# An antibody Fv against a DUF86 domain-containing protein

The starting design was an antibody Fv that sat against a mostly helical surface of a DUF86 domain-containing protein from Actinomycetes.

Target sequence: MNGCLCGGTRKRLADILDAAEKIAARVRRGRERYDADEDVQIVLTHLVQVIGEASFRLSSELTGRYRQVPWRQIVGMRHRVVHDYFAVDLDVLWAAASIDVPRLAEQVQGILDELTSHRDGIAGSHAAEDPER

Starting design: VH: EVQLVESGGSVVQPGRALRLSCAASGITLRSSSMYWVRQAPGKGLEWLGYILRRLDITYYADSVKGRFTISRDNSKNTLYLQMNSLRIEDTAVYYCAKAYYDPPKNYRAMEVWGQGTTVTVSS VL: QSVLTQPRSVSGSPGQSVTISCTGTSSDGGDLKYVSWYQQHPGKAPKFMIYDNSKRASGVPDRFSGSKSGNTASLIISGLQAEDEADYYCSSDAGDFTAVFGGGTQLTVL

A model of the two together, with the target as the first chain:
Amino acid sequence: MNGCLCGGTRKRLADILDAAEKIAARVRRGRERYDADEDVQIVLTHLVQVIGEASFRLSSELTGRYRQVPWRQIVGMRHRVVHDYFAVDLDVLWAAASIDVPRLAEQVQGILDELTSHRDGIAGSHAAEDPER
Amino acid sequence: EVQLVESGGSVVQPGRALRLSCAASGITLRSSSMYWVRQAPGKGLEWLGYILRRLDITYYADSVKGRFTISRDNSKNTLYLQMNSLRIEDTAVYYCAKAYYDPPKNYRAMEVWGQGTTVTVSS
Amino acid sequence: QSVLTQPRSVSGSPGQSVTISCTGTSSDGGDLKYVSWYQQHPGKAPKFMIYDNSKRASGVPDRFSGSKSGNTASLIISGLQAEDEADYYCSSDAGDFTAVFGGGTQLTVL
């Protein structure tokens, strides 16, 4: 589709990974701490929204090339979590933070690896969970 | 070439703890997702857990959840399995494996395996 | 939670073909999607053989092939050789960053 790696595309994907890393830092502390700490819940809700917004700004060319990623669900993720501030579902938020976001981060890293390999003239590697090359 | 070498297996009594190591070469562990798998004598392969690259989120089989912990030290390029409250049924050869990941399909497999380290839990 | 069922054992003569089956469902009750196969000789670590249902891992001879139809994956070994005598495991994602193995199939070359 696009043979040129645009700096804006790489930056938006990197922003998704950055937010995912901040989410992972809280998820690693465990469900019990998350259940007990409203500030963690608020931070995770915000970071989920950041990921949705970053995903929304990706070009249709990129999202069309990687249709296996559930981009529509990612963009709308905050709606499932914060539909009503009295009805915030902490189980849904935790599932998003501990499952959906880590899955997206792996997919986004894979996209970045493929774009780098394609730009260097090397066909994408199916073993490329090792981003050193 | 990617190589994985497990170590730390020994004979221990029930209720004790043991830490296994998986030293990696040819890859950077920070950038690799990793598995732990075991095989009891005469039995099949049993998945134990997974650590996600970069994010370090860990996932465990029900049989070991709460007793086993996966971690890594990126400065030593080494993966760990901390095993607490060991039981006789934890007797097995323990393997680490490097994940293969296909992002479009969201599909994983165990691409590179270590040679294994043997843990025996007996009185 | 996926369960992968394999026959306990299969056998064949040198030069023949054998098929090892792996039957299961995904954790949501849908079709089995992506299967990998591992070969394990006695006292050795498992070896990555087939992935994505049908792709051969690097260095795996052409006589090993894989397929999937519905909820059954198959490992096909043609031109059977004595060194193919081993245990074979199928594996699939069990969802949520987890994995499952079949019970293993012992291949004997007679």

Binder residues are marked HC (heavy chain) or LC (light chain) and numbered sequentially along each chain. CDR-H2 supplied much of the interface: HC Leu52, Leu55 and Ile57 gathered around target Pro102, while HC Tyr59 hydrogen-bonded to the backbone of target Ser98. In CDR-H3, HC Tyr101 lay against target Glu106 and HC Pro103 against target Gly110. LC Asp96 and Phe97 added packing nearby.

Each variant was made from the incumbent, the best design up to that point. Every gain, loss and tie described here is a computational estimate, and the structures too were computed rather than measured.

## CDR-H2 and CDR-H3 along the Glu106 helix

The swap HC R53T, in CDR-H2, left predicted binding about the same. Arginine had only grazed target Glu106, Gln109, Asp130 and Pro131, and the shorter threonine made no lasting contact. As the Fv shifted, HC Arg30 gained a salt bridge to target Glu21, while HC Tyr59 lost its backbone hydrogen bond. Such exchanges may have cancelled out, and the starting design stayed.

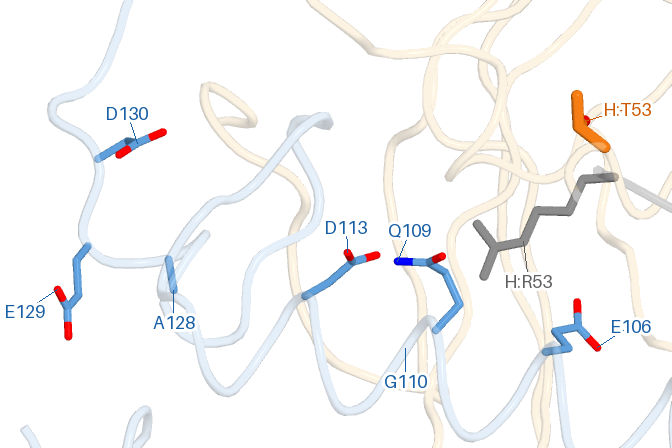
HC R53T near target Glu106, Gln109 and Asp130, with the old side chain gray, the new one orange and target residues blue. The close-ups each come from a single predicted structure, whose polar contacts are dashed; the description keeps to bonds found in a majority of the models.

HC P103R, in CDR-H3, was predicted to boost binding. Proline had rested on target Gly110. In a shifted pose, arginine kept that contact, reached target Ala127 and formed a salt bridge with target Glu114. Pairing a long, positive side chain with this acidic part of the helix plausibly explained the gain. The variant became the incumbent.

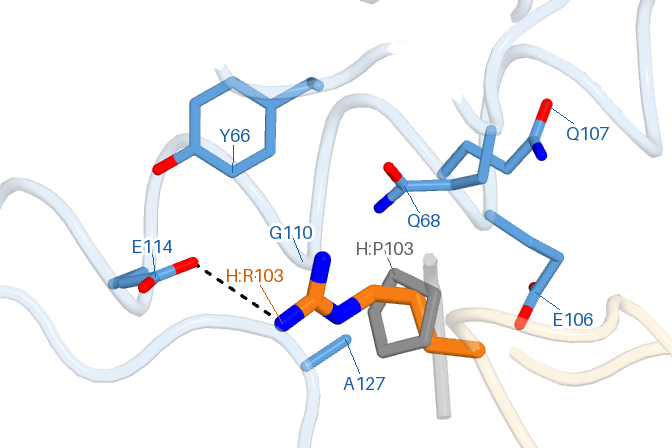
HC P103R with target Gly110, Glu114 and Ala127.

A variant combining HC L52D, Y100E and R103K came out far behind in the prediction and was dropped. In the incumbent, HC Leu52 packed against target Pro102 and Glu106, HC Tyr100 brushed target Asp130 and Glu132, and HC Arg103 paired with target Glu114. The variant could not be placed reliably. Lysine preserved the positive charge, but both new carboxylates were introduced near target acids, so repulsion was a reasonable suspect, though no single swap could be blamed.

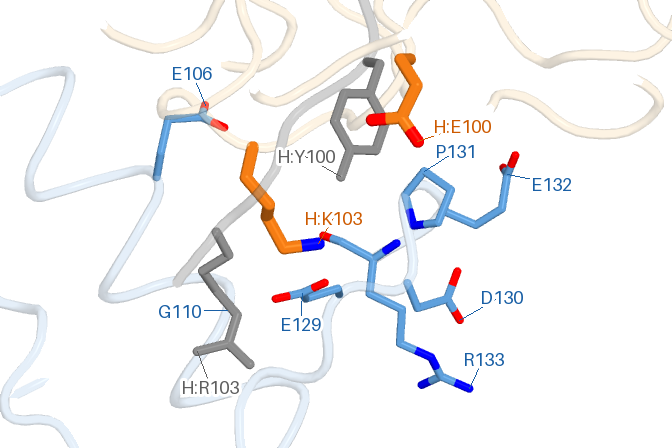
HC R103K and Y100E laid onto the earlier design's pose, near target Gly110, Asp130 and Glu132.

Together, HC R103P, P104R and N106D came out level in the prediction. The restored HC Pro103 packed against target Gly110 and Glu114. HC Arg104 took over the Glu114 salt bridge and met target Tyr66, whereas the proline there had touched target Ala127. HC Asp106 turned a glancing contact with target Arg103 into a salt bridge. However, the pose moved and HC Arg53 lost a salt bridge to target Glu106, perhaps offsetting these additions. The incumbent was retained.

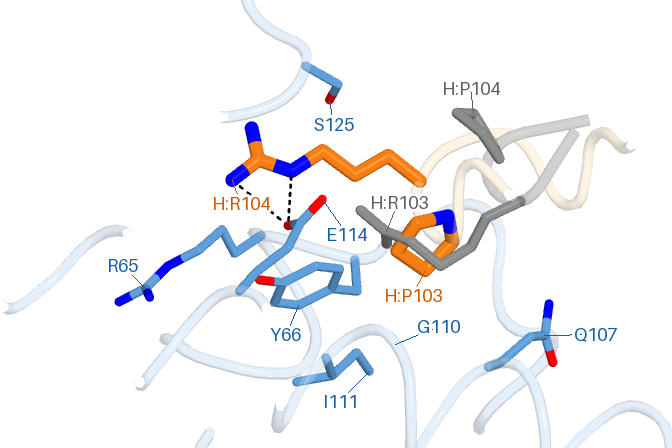
HC R103P and P104R with target Tyr66, Gly110 and Glu114.

Back in CDR-H2, HC Y59G was predicted to diminish binding sharply and was discarded. Tyrosine had hydrogen-bonded to the backbone of target Ser98, and with glycine no dependable pose emerged. Glycine removes the whole aromatic side chain and frees the backbone, so the loss may have reflected weaker support for the loop more than the missing hydrogen bond.

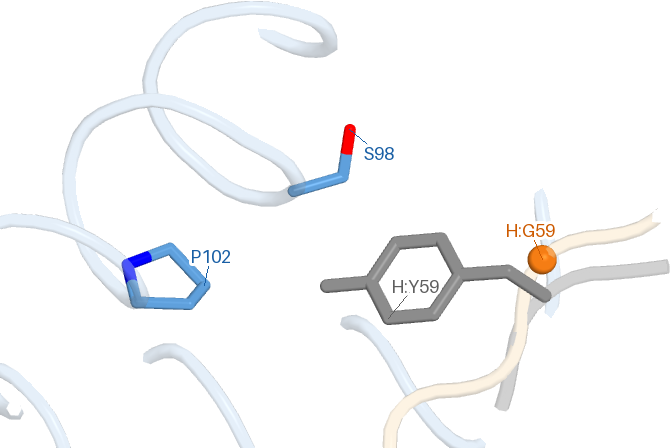
HC Y59G with target Ser98 and Pro102.

## The middle of CDR-H3

With HC D102K, the Fv was predicted to bind much worse, and the incumbent stood. Neither aspartate nor lysine held a steady contact with the target, although the pose changed. Direct contacts did not explain this result.

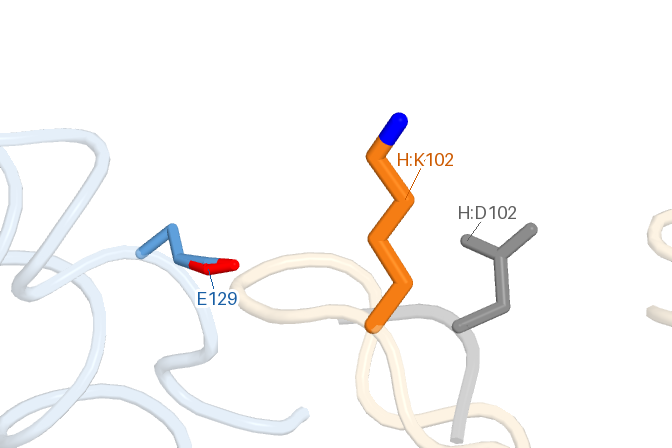
HC D102K with target Glu129.

The combination of HC D102F, HC R103P and LC T98P came out ahead in the prediction. HC position 103 gave up its salt bridge, but in the new pose its proline nestled among target Tyr66, Gly110, Ile111 and Glu114. HC position 102 and LC position 98, in CDR-L3, had no persistent target contact before or after.

Elsewhere, HC Arg30 paired with target Glu21 and HC Tyr50 hydrogen-bonded to target Glu106, while HC Arg53 left Glu106 and HC Tyr59 lost its bond to target Ser98. Altered loop shapes may have reseated the Fv, but the individual contributions could not be separated. All three swaps were carried forward.

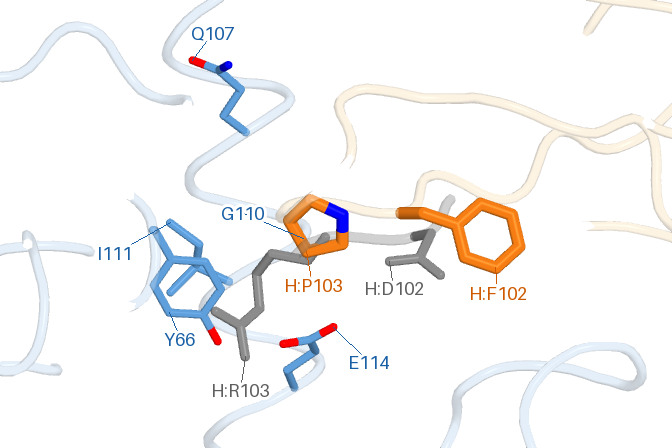
HC R103P and D102F, with the old binder laid onto the new pose, near target Tyr66, Gly110, Ile111 and Glu114.

## Around target Pro102 and Glu106

On its own, HC L52D was predicted to diminish binding greatly and was not kept. Leucine had covered target Pro102 and Glu106, whereas the aspartate variant had no well-defined placement. Aspartate offers little nonpolar surface to a proline ring and would bring negative charge beside the glutamate. The same mismatch may have contributed to the earlier triple variant containing this swap.

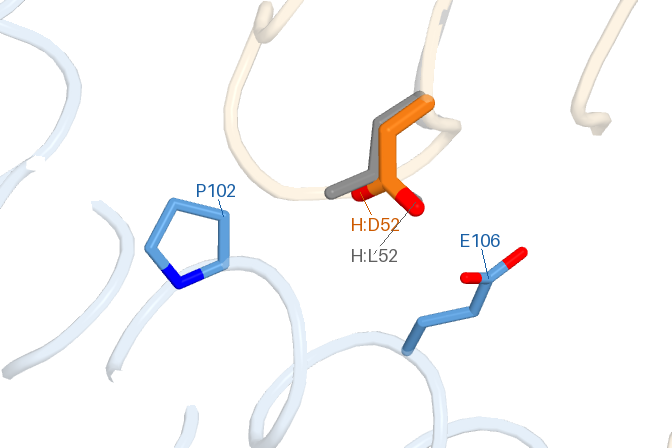
HC L52D laid onto the earlier design's pose, beside target Pro102 and Glu106.

The CDR-H3 swap HC Y101R fell far behind the incumbent in the prediction and was set aside. Tyrosine had lain across target Glu106 and Gln107, and the arginine variant's pose was too uncertain to assign contacts. A nearby acid was not enough to make arginine suitable, perhaps because this site depended on the broad, flat surface of a ring.

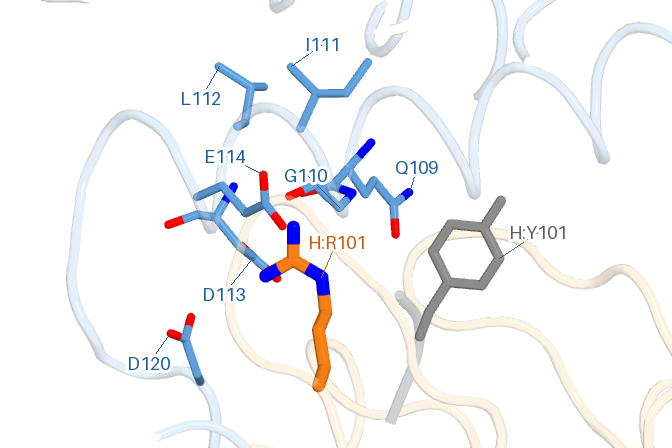
HC Y101R laid onto the earlier design's pose, near target Gly110, Asp113 and Glu114.

## The light-chain edge and CDR-H2

LC Y34F, in CDR-L1, made no appreciable difference to predicted binding. Neither ring engaged the target consistently, which suggested that the hydroxyl mattered little to the interface. The incumbent kept its tyrosine.

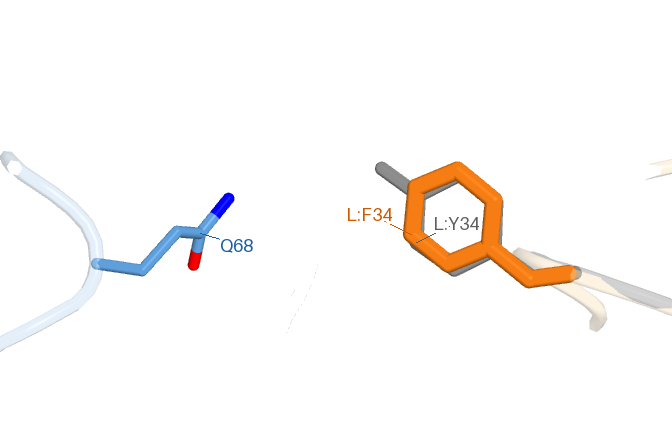
LC Y34F with target Gln68.

A variant carrying HC Y50W, HC R53W and LC K55R was predicted to bind far worse and went no further. HC Tyr50 had hydrogen-bonded to target Glu106, while HC Arg53 had hydrogen-bonded to target Gln109 and formed a salt bridge with target Asp113. Neither tryptophan maintained any contact, and LC Arg55, in CDR-L2, merely skimmed target Glu129.

The Fv moved, gaining a salt bridge between HC Asp56 and target Arg28 but losing packing at target Pro102 and Val27. Replacing well-placed polar groups with bulky indoles was a likely cause of the decline, although the swaps were not tested separately.

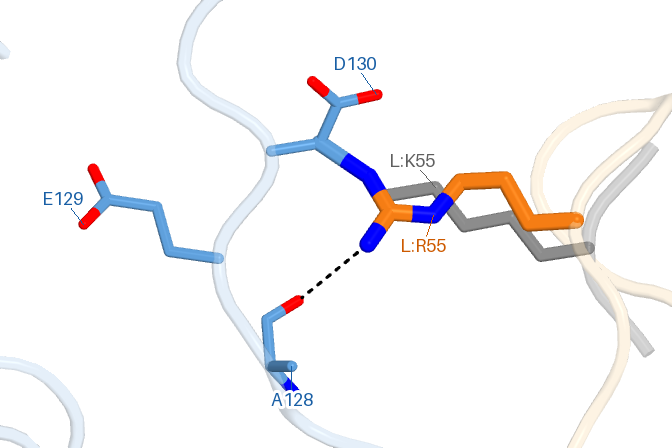
LC K55R with target Ala128, Glu129 and Asp130.

HC D56P came out far behind in the prediction, so aspartate stayed. It had leaned against target Arg28, and the proline variant yielded no trustworthy pose. Proline restricts backbone angles and lacks an amide hydrogen, so it may have distorted the stretch of CDR-H2 that presented HC Leu55 and Ile57 to the target.

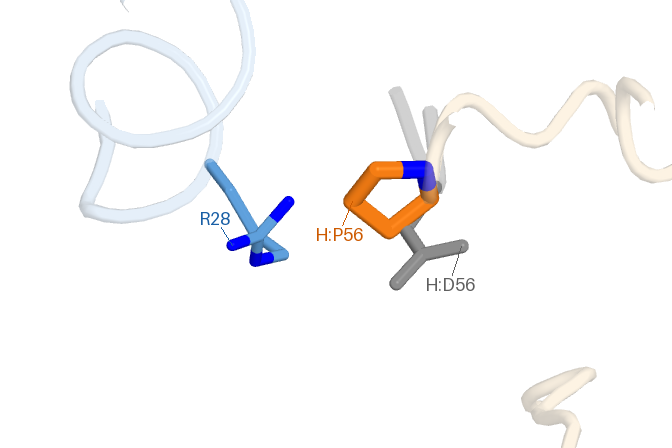
HC D56P beside target Arg28.

## CDR-H3 near target Tyr66 and Glu114

Combining HC P103Y, HC E111R and the framework swap LC Y51R was predicted to diminish binding severely. HC Pro103 had fitted against target Tyr66, Gly110, Ile111 and Glu114. HC Glu111 had only brushed target Gly121 through Ala123, and LC Tyr51 had no stable contact. No convincing arrangement was found for the variant. Tyrosine may have crowded the proline's site, or the arginines may have disturbed the Fv itself. None of the swaps was kept.

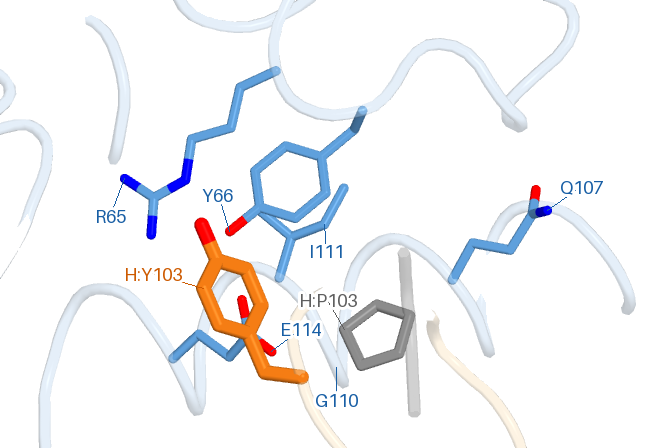
HC P103Y laid onto the earlier design's pose, among target Tyr66, Gly110, Ile111 and Glu114.

With HC D56K, Y101F and K105L, the design was predicted to bind much worse, leaving the incumbent in place. HC Asp56 had contacted target Arg28, HC Tyr101 had covered target Glu106 and Gln107, and HC Lys105 had scarcely reached target Gln68. The new contacts could not be modelled with confidence. Repulsion between lysine and target Arg28 was one possibility and loss of the tyrosine hydroxyl another, but the cause remained unresolved.

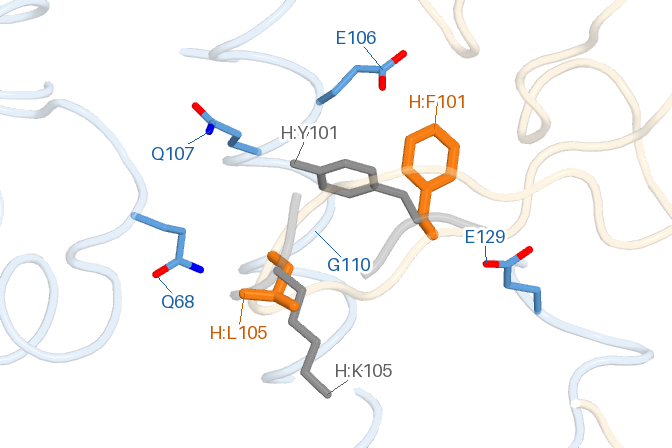
HC Y101F and K105L with target Gln68, Glu106 and Gln107.

HC P104R alone was predicted to boost binding and became the incumbent. Proline had packed against target Tyr66 and Glu114. With a shift in pose, arginine retained Tyr66, extended to target Arg65 and formed a salt bridge with Glu114, while HC Pro103 kept its packing. The same swap had earlier been part of a tie, but that variant also removed an arginine already paired with Glu114. Here the salt bridge was an addition, which may explain the difference.

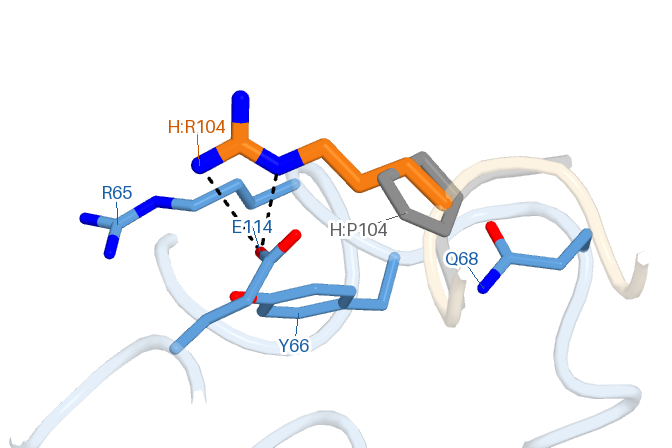
HC P104R with target Arg65, Tyr66 and Glu114.

## The interface as a whole

The best design carried HC D102F, HC P104R and LC T98P, with HC position 103 back at its original proline. It was predicted to bind far better than the starting Fv.

Final design: VH: EVQLVESGGSVVQPGRALRLSCAASGITLRSSSMYWVRQAPGKGLEWLGYILRRLDITYYADSVKGRFTISRDNSKNTLYLQMNSLRIEDTAVYYCAKAYYFPRKNYRAMEVWGQGTTVTVSS VL: QSVLTQPRSVSGSPGQSVTISCTGTSSDGGDLKYVSWYQQHPGKAPKFMIYDNSKRASGVPDRFSGSKSGNTASLIISGLQAEDEADYYCSSDAGDFPAVFGGGTQLTVL

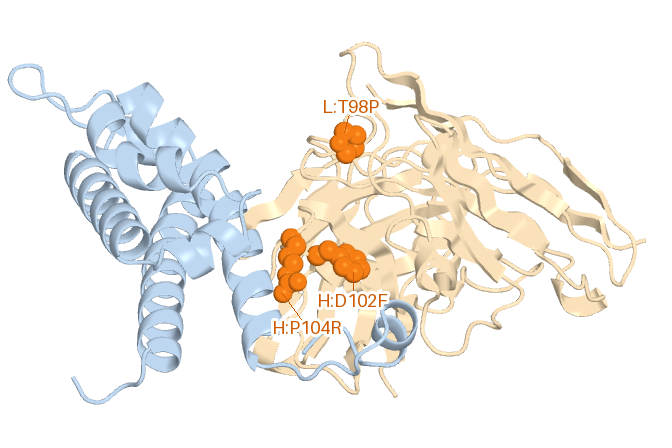
The whole final complex, with the target pale blue, the binder pale orange and side chains that differ from the start as orange spheres.

The predictions favored a nonpolar patch of HC Leu52, Leu55 and Ile57 over target Pro102 and Ala24, with HC Tyr50 and Tyr101 against target Glu106. Around this core, arginines met target acids: HC Arg30 and Arg54 at Glu21, HC Arg53 at Asp113, and HC Arg108 at Glu106. Several of these roles rested on modelled contacts alone. In CDR-H3, the preferred arrangement was a compact proline at HC position 103 against target Gly110, followed by a long, positive side chain reaching target Glu114. HC Phe102 and LC Pro98 were favored only as part of a group.

The predictions argued against aspartate at HC position 52, proline at 56, glycine at 59, arginine at 101 and lysine at 102, and against the combination that put tryptophans at HC positions 50 and 53. Overall, they favored positive charge where it could reach a target carboxylate while preserving the existing packing.